The target was a probable redox protein of the C_GCAxxG_C_C family from Bacillota.

Target sequence: MSKDALQVVALHSEGGINCSQAMLSVYGKYFGMPKELAIKVAAAFGGGMGGMGKTCGAVTGAFLVLGLTYEIGNPQSRSEIYGLVKEFTKRFIDLHGSISCTELLGYDMSTEEGMKTIKEKGLTKNICPGLDQSAAEILEELLAGKL

Starting binder sequence: GDEDEDEDDEELLELFRKYYGNRLFNRFLYAFIRYAFTGNPKSKKRAEKVLKKLKKDPELAEVYEFFKKNGFKGSEKYAEAFYEFTLERAAKLQ

Predicted complex (target, then binder):
């Protein structure tokens, strides 16, 4: 188990930042991104993007890190990043069955009833650590040699 | 009783320590944890499907035997064991 993957879990579990923020702040450092900037850039992607229950923040956080591999002046960067995004998504879906926050938690946090159930059952506290950890581990596999 | 469930929690925590990182085991683990906390029948069916694949893998057969014997009883305790496992690992990295 990777130290960085566990750090993502720890940062998210402490509260105050979302899983996309935790992901980008841990891995952005390898690309020269300051932690404060990473927290601002990723802020919108928690709660399945702004609380809409759509794409999981662990996934969008990983996509942001993949984007940091972009090389200005390299004509292959876009296609390489899109390839990495597709492969990340394939592996995450193979592992968890979806990238949708609503499908992963089983309830739609964008609704009052869904959010109430998520809080009552502690779903973010109990499900999201595994999402965070596995997303970070997949990211590390795909970026081997660049971290 | 509760004593039996506590003993099963320790065995499950040891299975996590031994097998976490194996891709087939992790696929099972996350489906099982999701079922334990959501009660979602789709998650249960996914966990059961992967569990049958574990039976065919000699390295992972003891995982199959554990759940064959114990079923999905005490589902929330199993998810709590994984959460505790994760926190233990995080604490050791500080």
């Amino acid at each position: 188990m990777s130290k960085d993957a566990l750090q993502v879990v720890a940062l998210h579990s402490e509260g105050g930042i979302n899983c996309s923020q935790a992901m980008l702040s841990v891995y952005g450092k390898y690309f020269g991104m300051p932690k404060e900037l990473a927290i601002k850039v990723a802020a919108a992607f928690g709660g399945g993007m702004g609380g809409m229950g759509k794409t999981c923040g662990a996934v969008t956080g990983a996509f942001l890190v993949l984007g940091l591999t972009y090389e200005i002046g390299n004509p292959q960067s876009r296609s390489e990043i899109y390839g990495l995004v597709k492969e990340f998504t394939k592996r995450f879906i193979d592992l968890h069955g979806s990238i949708s926050c609503t499908e992963l938690l089983g309830y739609d946090m964008s609704t009052e009833e869904g959010m109430k159930t998520i809080k009552e059952k502690g779903l973010t506290k109990n499900i999201c650590p595994g999402l965070d950890q596995s997303a970070a581990e997949i990211l590390e596999e795909l970026l081997a040699g660049k971290l | 009783g509760d004593e039996d469930e506590d003993e099963d929690d320790e065995e499950l925590l040891e299975l996590f320590r031994k097998y976490y990182g194996n891709r087939l085991f992790n696929r099972f683990l996350y489906a099982f944890i999701r079922y334990a906390f959501t009660g979602n029948p789709k998650s249960k069916k996914r966990a059961e499907k992967v569990l049958k694949k574990l039976k065919k893998d000699p390295e992972l057969a003891e995982v199959y035997e554990f759940f064959k014997k114990n079923g999905f009883k005490g589902s929330e305790k199993y998810a709590e064991a994984f959460y505790e496992f994760t926190l233990e690992r995080a604490a050791k990295l500080q």

All structures and outcomes described here were computed predictions, not measurements.

The first mutant of the starting binder, the initial parent, combined Tyr20Leu in a loop with Arg23Lys, Tyr30Phe and Ile33Leu in helix 2. Tyr20 had hydrogen-bonded to target Glu137, Arg23 had paired with target Asp94, Tyr30 had rested against target Leu95, His96, Gly130 and Ser134, and Ile33 had grazed target Asn126. When introduced, these changes were predicted to impair binding. No reliable pose emerged, although leucine could not have kept the Tyr20 hydrogen bond.

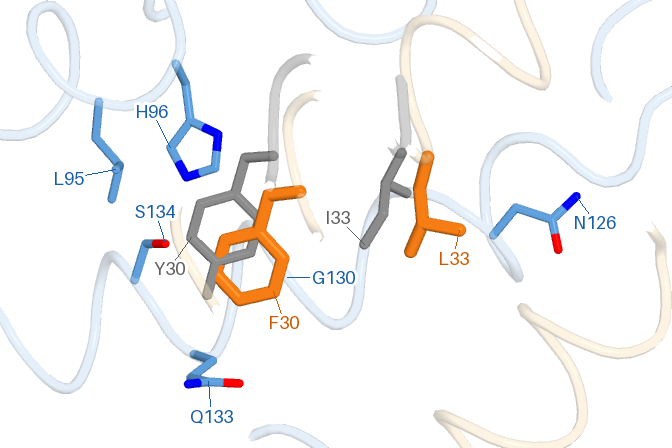
Tyr30Phe and Ile33Leu (old side chains gray, new orange) near target Leu95, His96 and Asn126 (blue). These views use one predicted model apiece and draw its polar contacts as dashes; only those that persist from model to model count as bonds in the text.

The second mutant carried Tyr20Phe, Arg27Thr, Arg34Tyr and Arg89Glu. In helix 2, Arg27 had formed a salt bridge with target Asp94, and Arg34 had hydrogen-bonded to the target backbone at His96 and Leu104. Arg89 in helix 5 had touched target Met1. The complex was predicted to form far less readily. Its pose was uncertain, but lost hydrogen-bond donors were a possible cause.

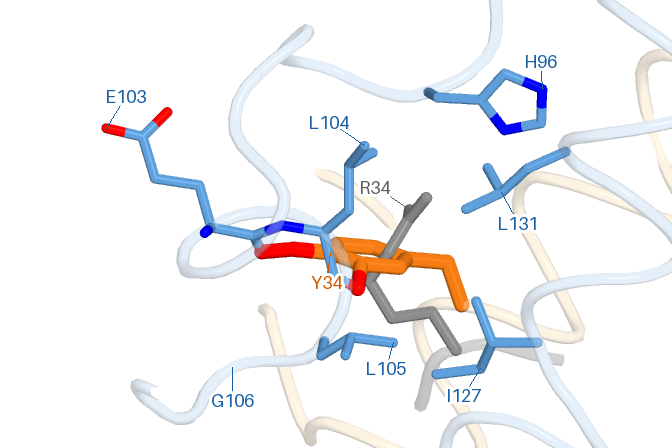
Arg34Tyr near target His96 and Leu104.

Arg27Lys was next paired with Ala90Leu, replacing the partner of target Asp94 and a helix 5 alanine that had scarcely reached target Leu6 and Ala10. The pair was expected to improve binding greatly, and this mutant became the parent. Lys27 kept the salt bridge, while Leu90 settled against target Val9 and Ala10. Fuller hydrophobic packing probably helped, although neither change was tested alone.

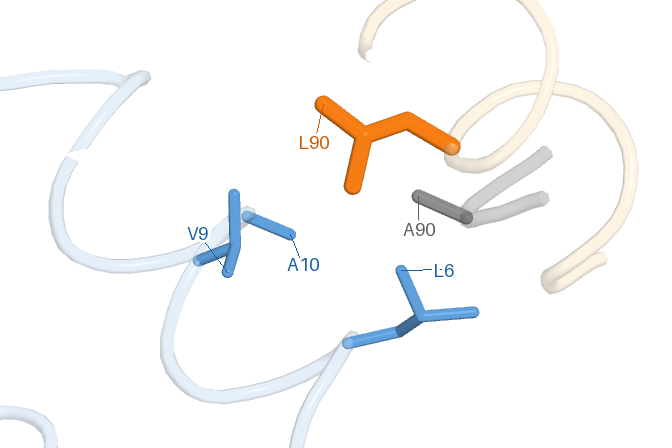
Ala90Leu near target Leu6, Val9 and Ala10.

Arg23Pro, Asn26Thr, Tyr30Gln and Phe37His all fell in helix 2. Arg23 and Asn26 had brushed target Leu95, which Tyr30 contacted, and Phe37 had covered target Leu123 and Asn126. The modelled interface was plausibly much less stable. No dependable pose was obtained, but proline may have distorted the helix while the polar replacements reduced packing.

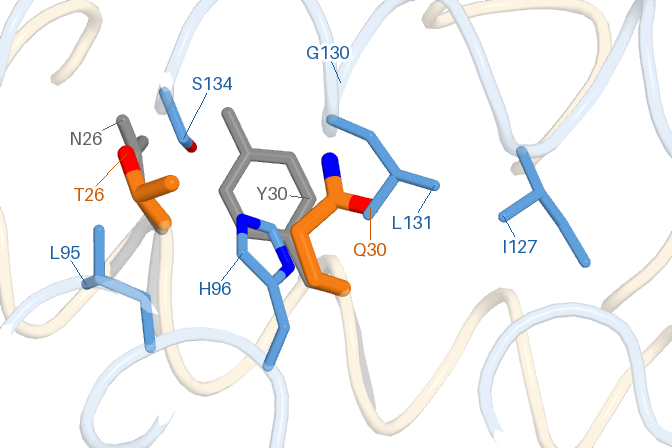
Tyr30Gln and Asn26Thr near target Leu95, His96 and Ser134.

Phe82Met and Arg89Lys altered helix 5, where Phe82 had grazed target Asn126 and Gly130, and Arg89 had contacted target Met1 and Leu6 and hydrogen-bonded to target Gln133. In this binder, they were predicted to impair binding severely. Lys89 kept the packing but not the hydrogen bond, and binder Tyr20, Phe37 and Thr86 lost contacts, suggesting a wider loosening.

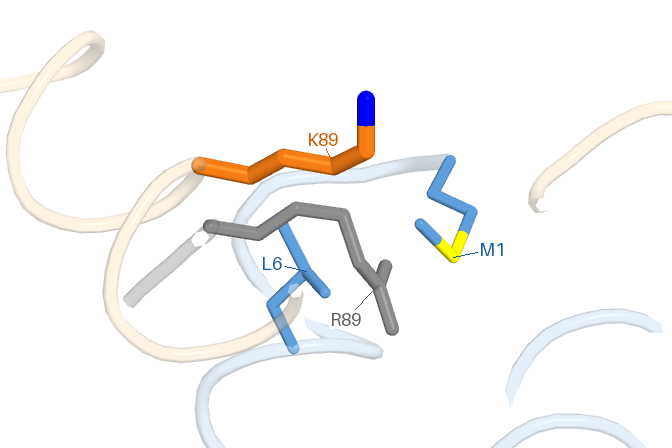
Arg89Lys near target Met1 and Leu6, with the parent overlaid on the new pose.

The sixth mutant carried Tyr83Phe, Arg89Met and Leu90Val in helix 5. Tyr83 had touched target Lys125, Arg89 had bonded to target Gln133, and Leu90 had spanned target Val9 and Ala10. Its complex was expected to form much less readily. Phe83 kept its contact, but Met89 lacked the hydrogen bond and the shorter Val90 missed target Val9. Either loss could have contributed.

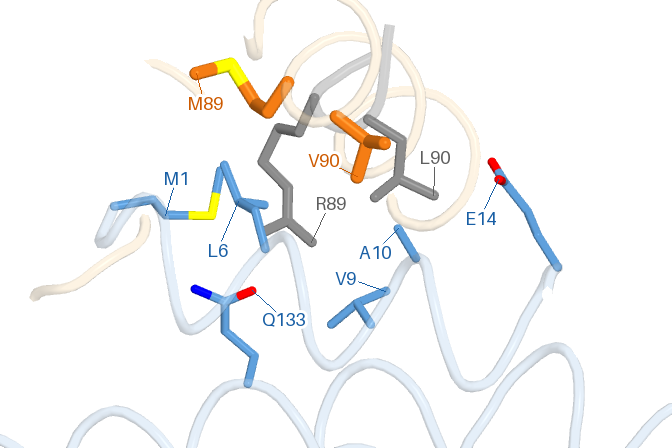
Leu90Val and Arg89Met near target Met1, Val9, Ala10 and Gln133.

Arg23Asp and Phe37Leu replaced an arginine that had skimmed target Arg91, Asp94 and Leu95, and the ring on target Leu123 and Asn126. They were expected to weaken binding. Leu37 retained those contacts and added target Ile127, but binder Tyr30 lost target Ser134. Placing Asp23 near the acidic target Asp94 may have been unfavorable.

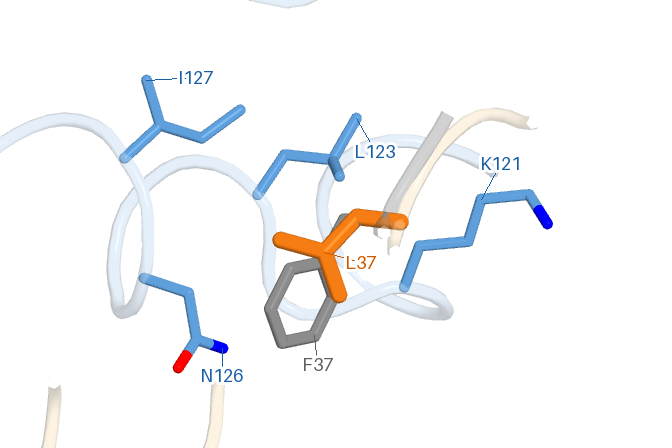
Phe37Leu near target Leu123, Asn126 and Ile127.

The eighth mutant joined Gly39Glu and Asn40Thr, at loop positions without steady contacts, to Thr86Arg and Leu93Ala in helix 5. Thr86 had touched target Pro129, and Leu93 target Lys3, Leu6 and Gln7. The computed interface was plausibly more stable, and this mutant became the parent. Glu39 formed a salt bridge with target Lys121, Thr40 met target Tyr107, and Arg86 lay along target Met1, Leu6 and Val9. Together these gains probably outweighed the shorter reach of Ala93, which retained only target Lys3.

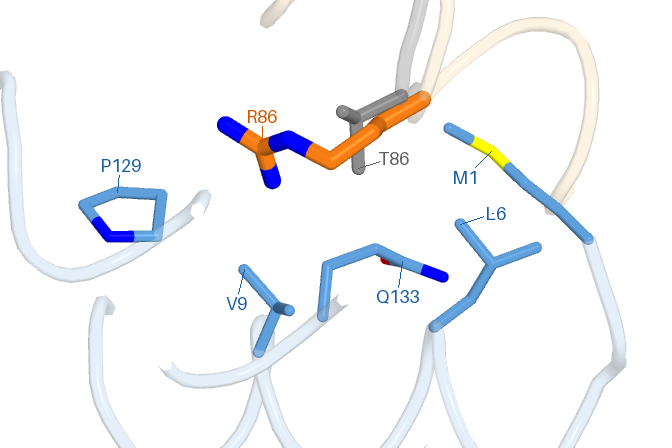
Thr86Arg near target Met1, Leu6 and Val9, with the parent overlaid on the new pose.

Asp9Glu, Asn26Glu and Glu62Asp lay in helices 1, 2 and 4. Only Asn26 had approached the target, at Leu95 and Glu137. Once introduced, the changes were predicted to improve binding, and all were carried forward. The contacts did not explain this: Glu26 sat near the like-charged target Glu137, and the others made no steady contact.

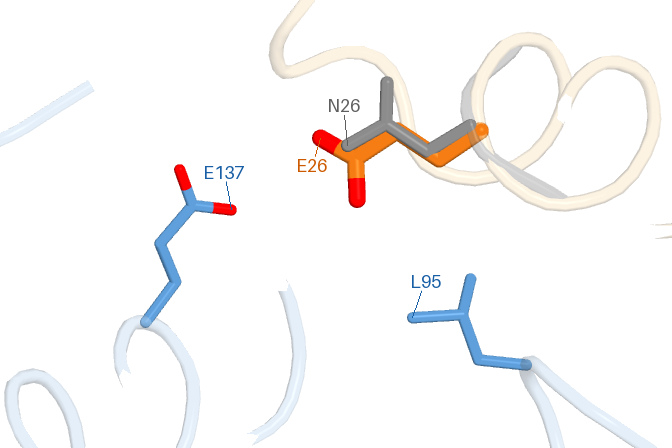
Asn26Glu near target Leu95 and Glu137.

Phe82Ala, Phe85Leu, Ala93Val and Gln94Thr altered helix 5 and the tail. In this parent, Phe82 had covered target Met1, Gly130 and Gln133, Phe85 target Met1, and Ala93 target Lys3, while Gln94 had been free. The complex was predicted to assemble far less readily. Val93 reached target Met1 and Leu6, but Ala82 and Leu85 disengaged and binder Tyr20 lost target Glu137. The smaller side chains apparently could not replace the aromatic packing.

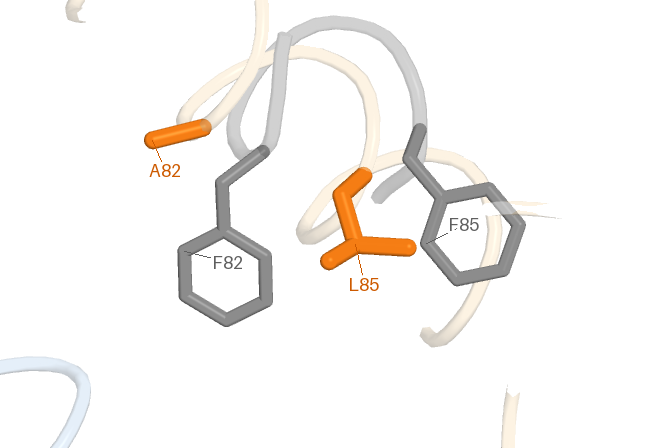
Phe82Ala and Phe85Leu, with the parent overlaid on the new pose.

Ile33Glu and Ala47Met changed a residue that had grazed target Asn126 and Ile127 and a helix 3 residue without steady contacts. They were expected to weaken binding. Glu33 engaged only marginally, Met47 found no partner, and binder Phe82 lost target Gly130 and Gln133. An unpaired charge at the interface may have been costly.

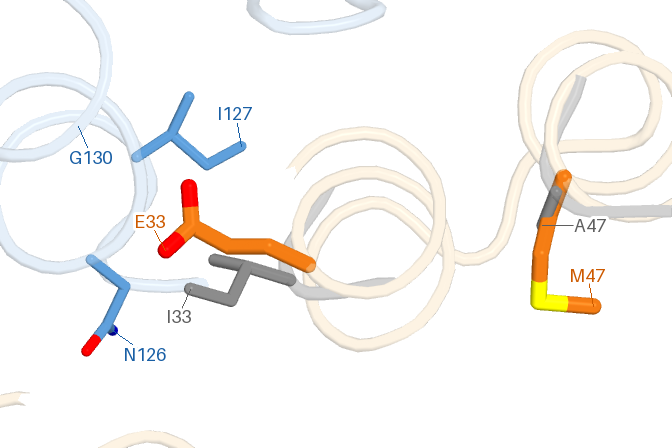
Ile33Glu and Ala47Met, with target Asn126, Ile127 and Gly130.

Tyr30Trp, Phe37Tyr, Phe82Met and Phe85Lys replaced rings that had rested on target Leu95 and His96 (Tyr30), Asn126 (Phe37) and Met1 (Phe82 and Phe85). The predicted interface was plausibly far less stable. Trp30 and Tyr37 gained hydrogen bonds to target Ser134 and Asn126, respectively, but Met82 and Lys85 held no steady contact. The new bonds seemingly did not offset the lost packing.

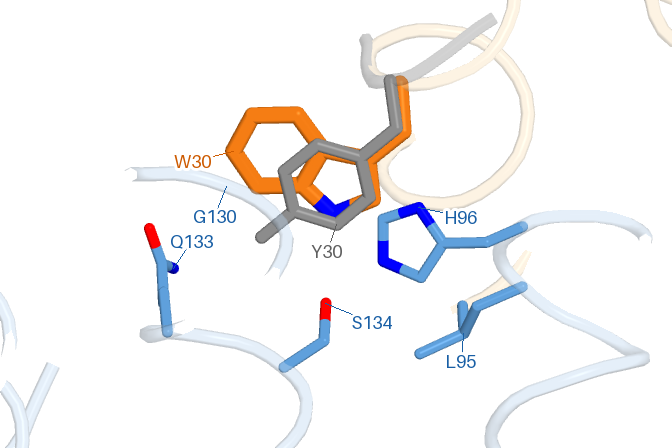
Tyr30Trp near target His96, Gly130, Gln133 and Ser134.

Arg23Leu and Tyr30Ser changed a light contact with target Asp94 and Leu95 and the ring spanning target Leu95, His96, Gly130 and Ser134. In this binder, they were predicted to impair binding greatly. Leu23 stayed peripheral, while Ser30 hydrogen-bonded to target His96 but was probably too small to fill the ring's place.

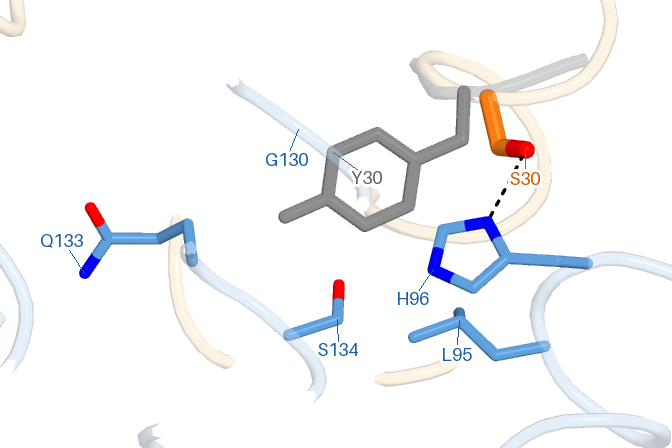
Tyr30Ser near target Leu95, His96, Gly130 and Ser134.

Another mutant combined Arg46Phe in helix 3 with Ala79Gly, Phe82Ile and Arg86Lys in helix 5. Arg46 had hydrogen-bonded to the target backbone at Asp94 and Leu95, Ala79 had brushed target Asn126, and Phe82 and Arg86 had shared target Met1. The complex was expected to form far less readily. Phe46 lay against target His96 and Gly97 without those bonds, and the changed helix 5 residues all disengaged. Both losses probably mattered.

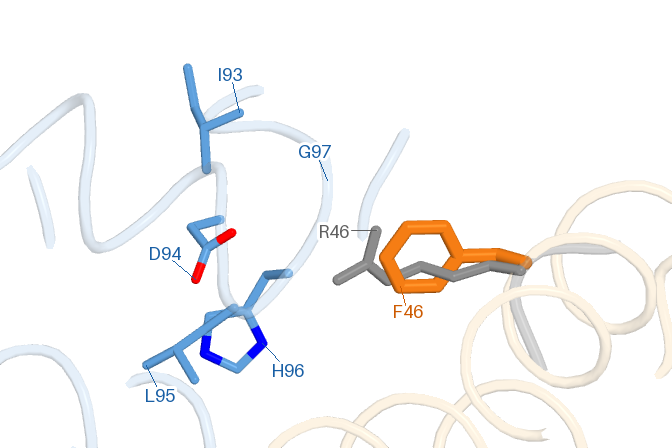
Arg46Phe near target Asp94, Leu95, His96 and Gly97.

Lys55Glu and Glu76Lys reversed charges in helices 3 and 5, at positions without steady target contacts. They were expected to weaken binding greatly. Neither new residue engaged the target, yet binder Phe82 lost target Gly130 and Gln133, and binder Arg86 lost target Val9. The effect was presumably indirect, and its cause was unclear.

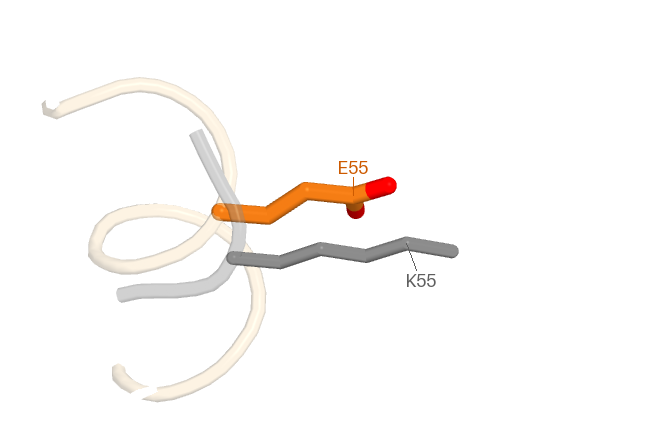
Lys55Glu in the binder.

The best design was the ninth mutant, predicted to bind far better than the starting binder. It carried Asp9Glu, Asn26Glu, Arg27Lys, Gly39Glu, Asn40Thr, Glu62Asp, Thr86Arg, Ala90Leu and Leu93Ala.

Final binder sequence: GDEDEDEDEEELLELFRKYYGNRLFEKFLYAFIRYAFTETPKSKKRAEKVLKKLKKDPELADVYEFFKKNGFKGSEKYAEAFYEFRLERLAKAQ

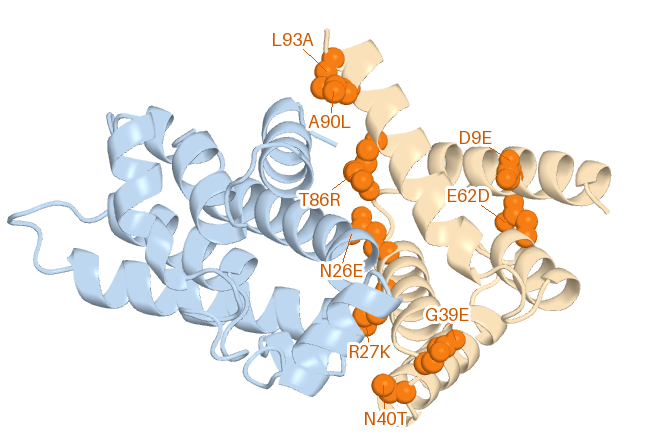
The final complex, with the target pale blue, the binder pale orange and side chains that differ from the start as orange spheres.

Although no change was tested alone, the predictions favored large side chains over target Met1, Leu6 and Val9: aromatic rings at binder positions 82 and 85, arginines at 86 and 89, and leucine at 90. They also favored binder Tyr30 across target Leu95, His96, Gly130 and Ser134, and Phe37 against target Asn126. The preferred polar contacts joined binder Tyr20 to target Glu137, Lys27 to target Asp94, Glu39 to target Lys121, and Arg34 and Arg46 to the target backbone. The predictions disfavored mutants that replaced these rings or arginines, shortened Leu90, put proline or aspartate at binder position 23 or glutamate at 33, or reversed the charges at 55 and 76 together.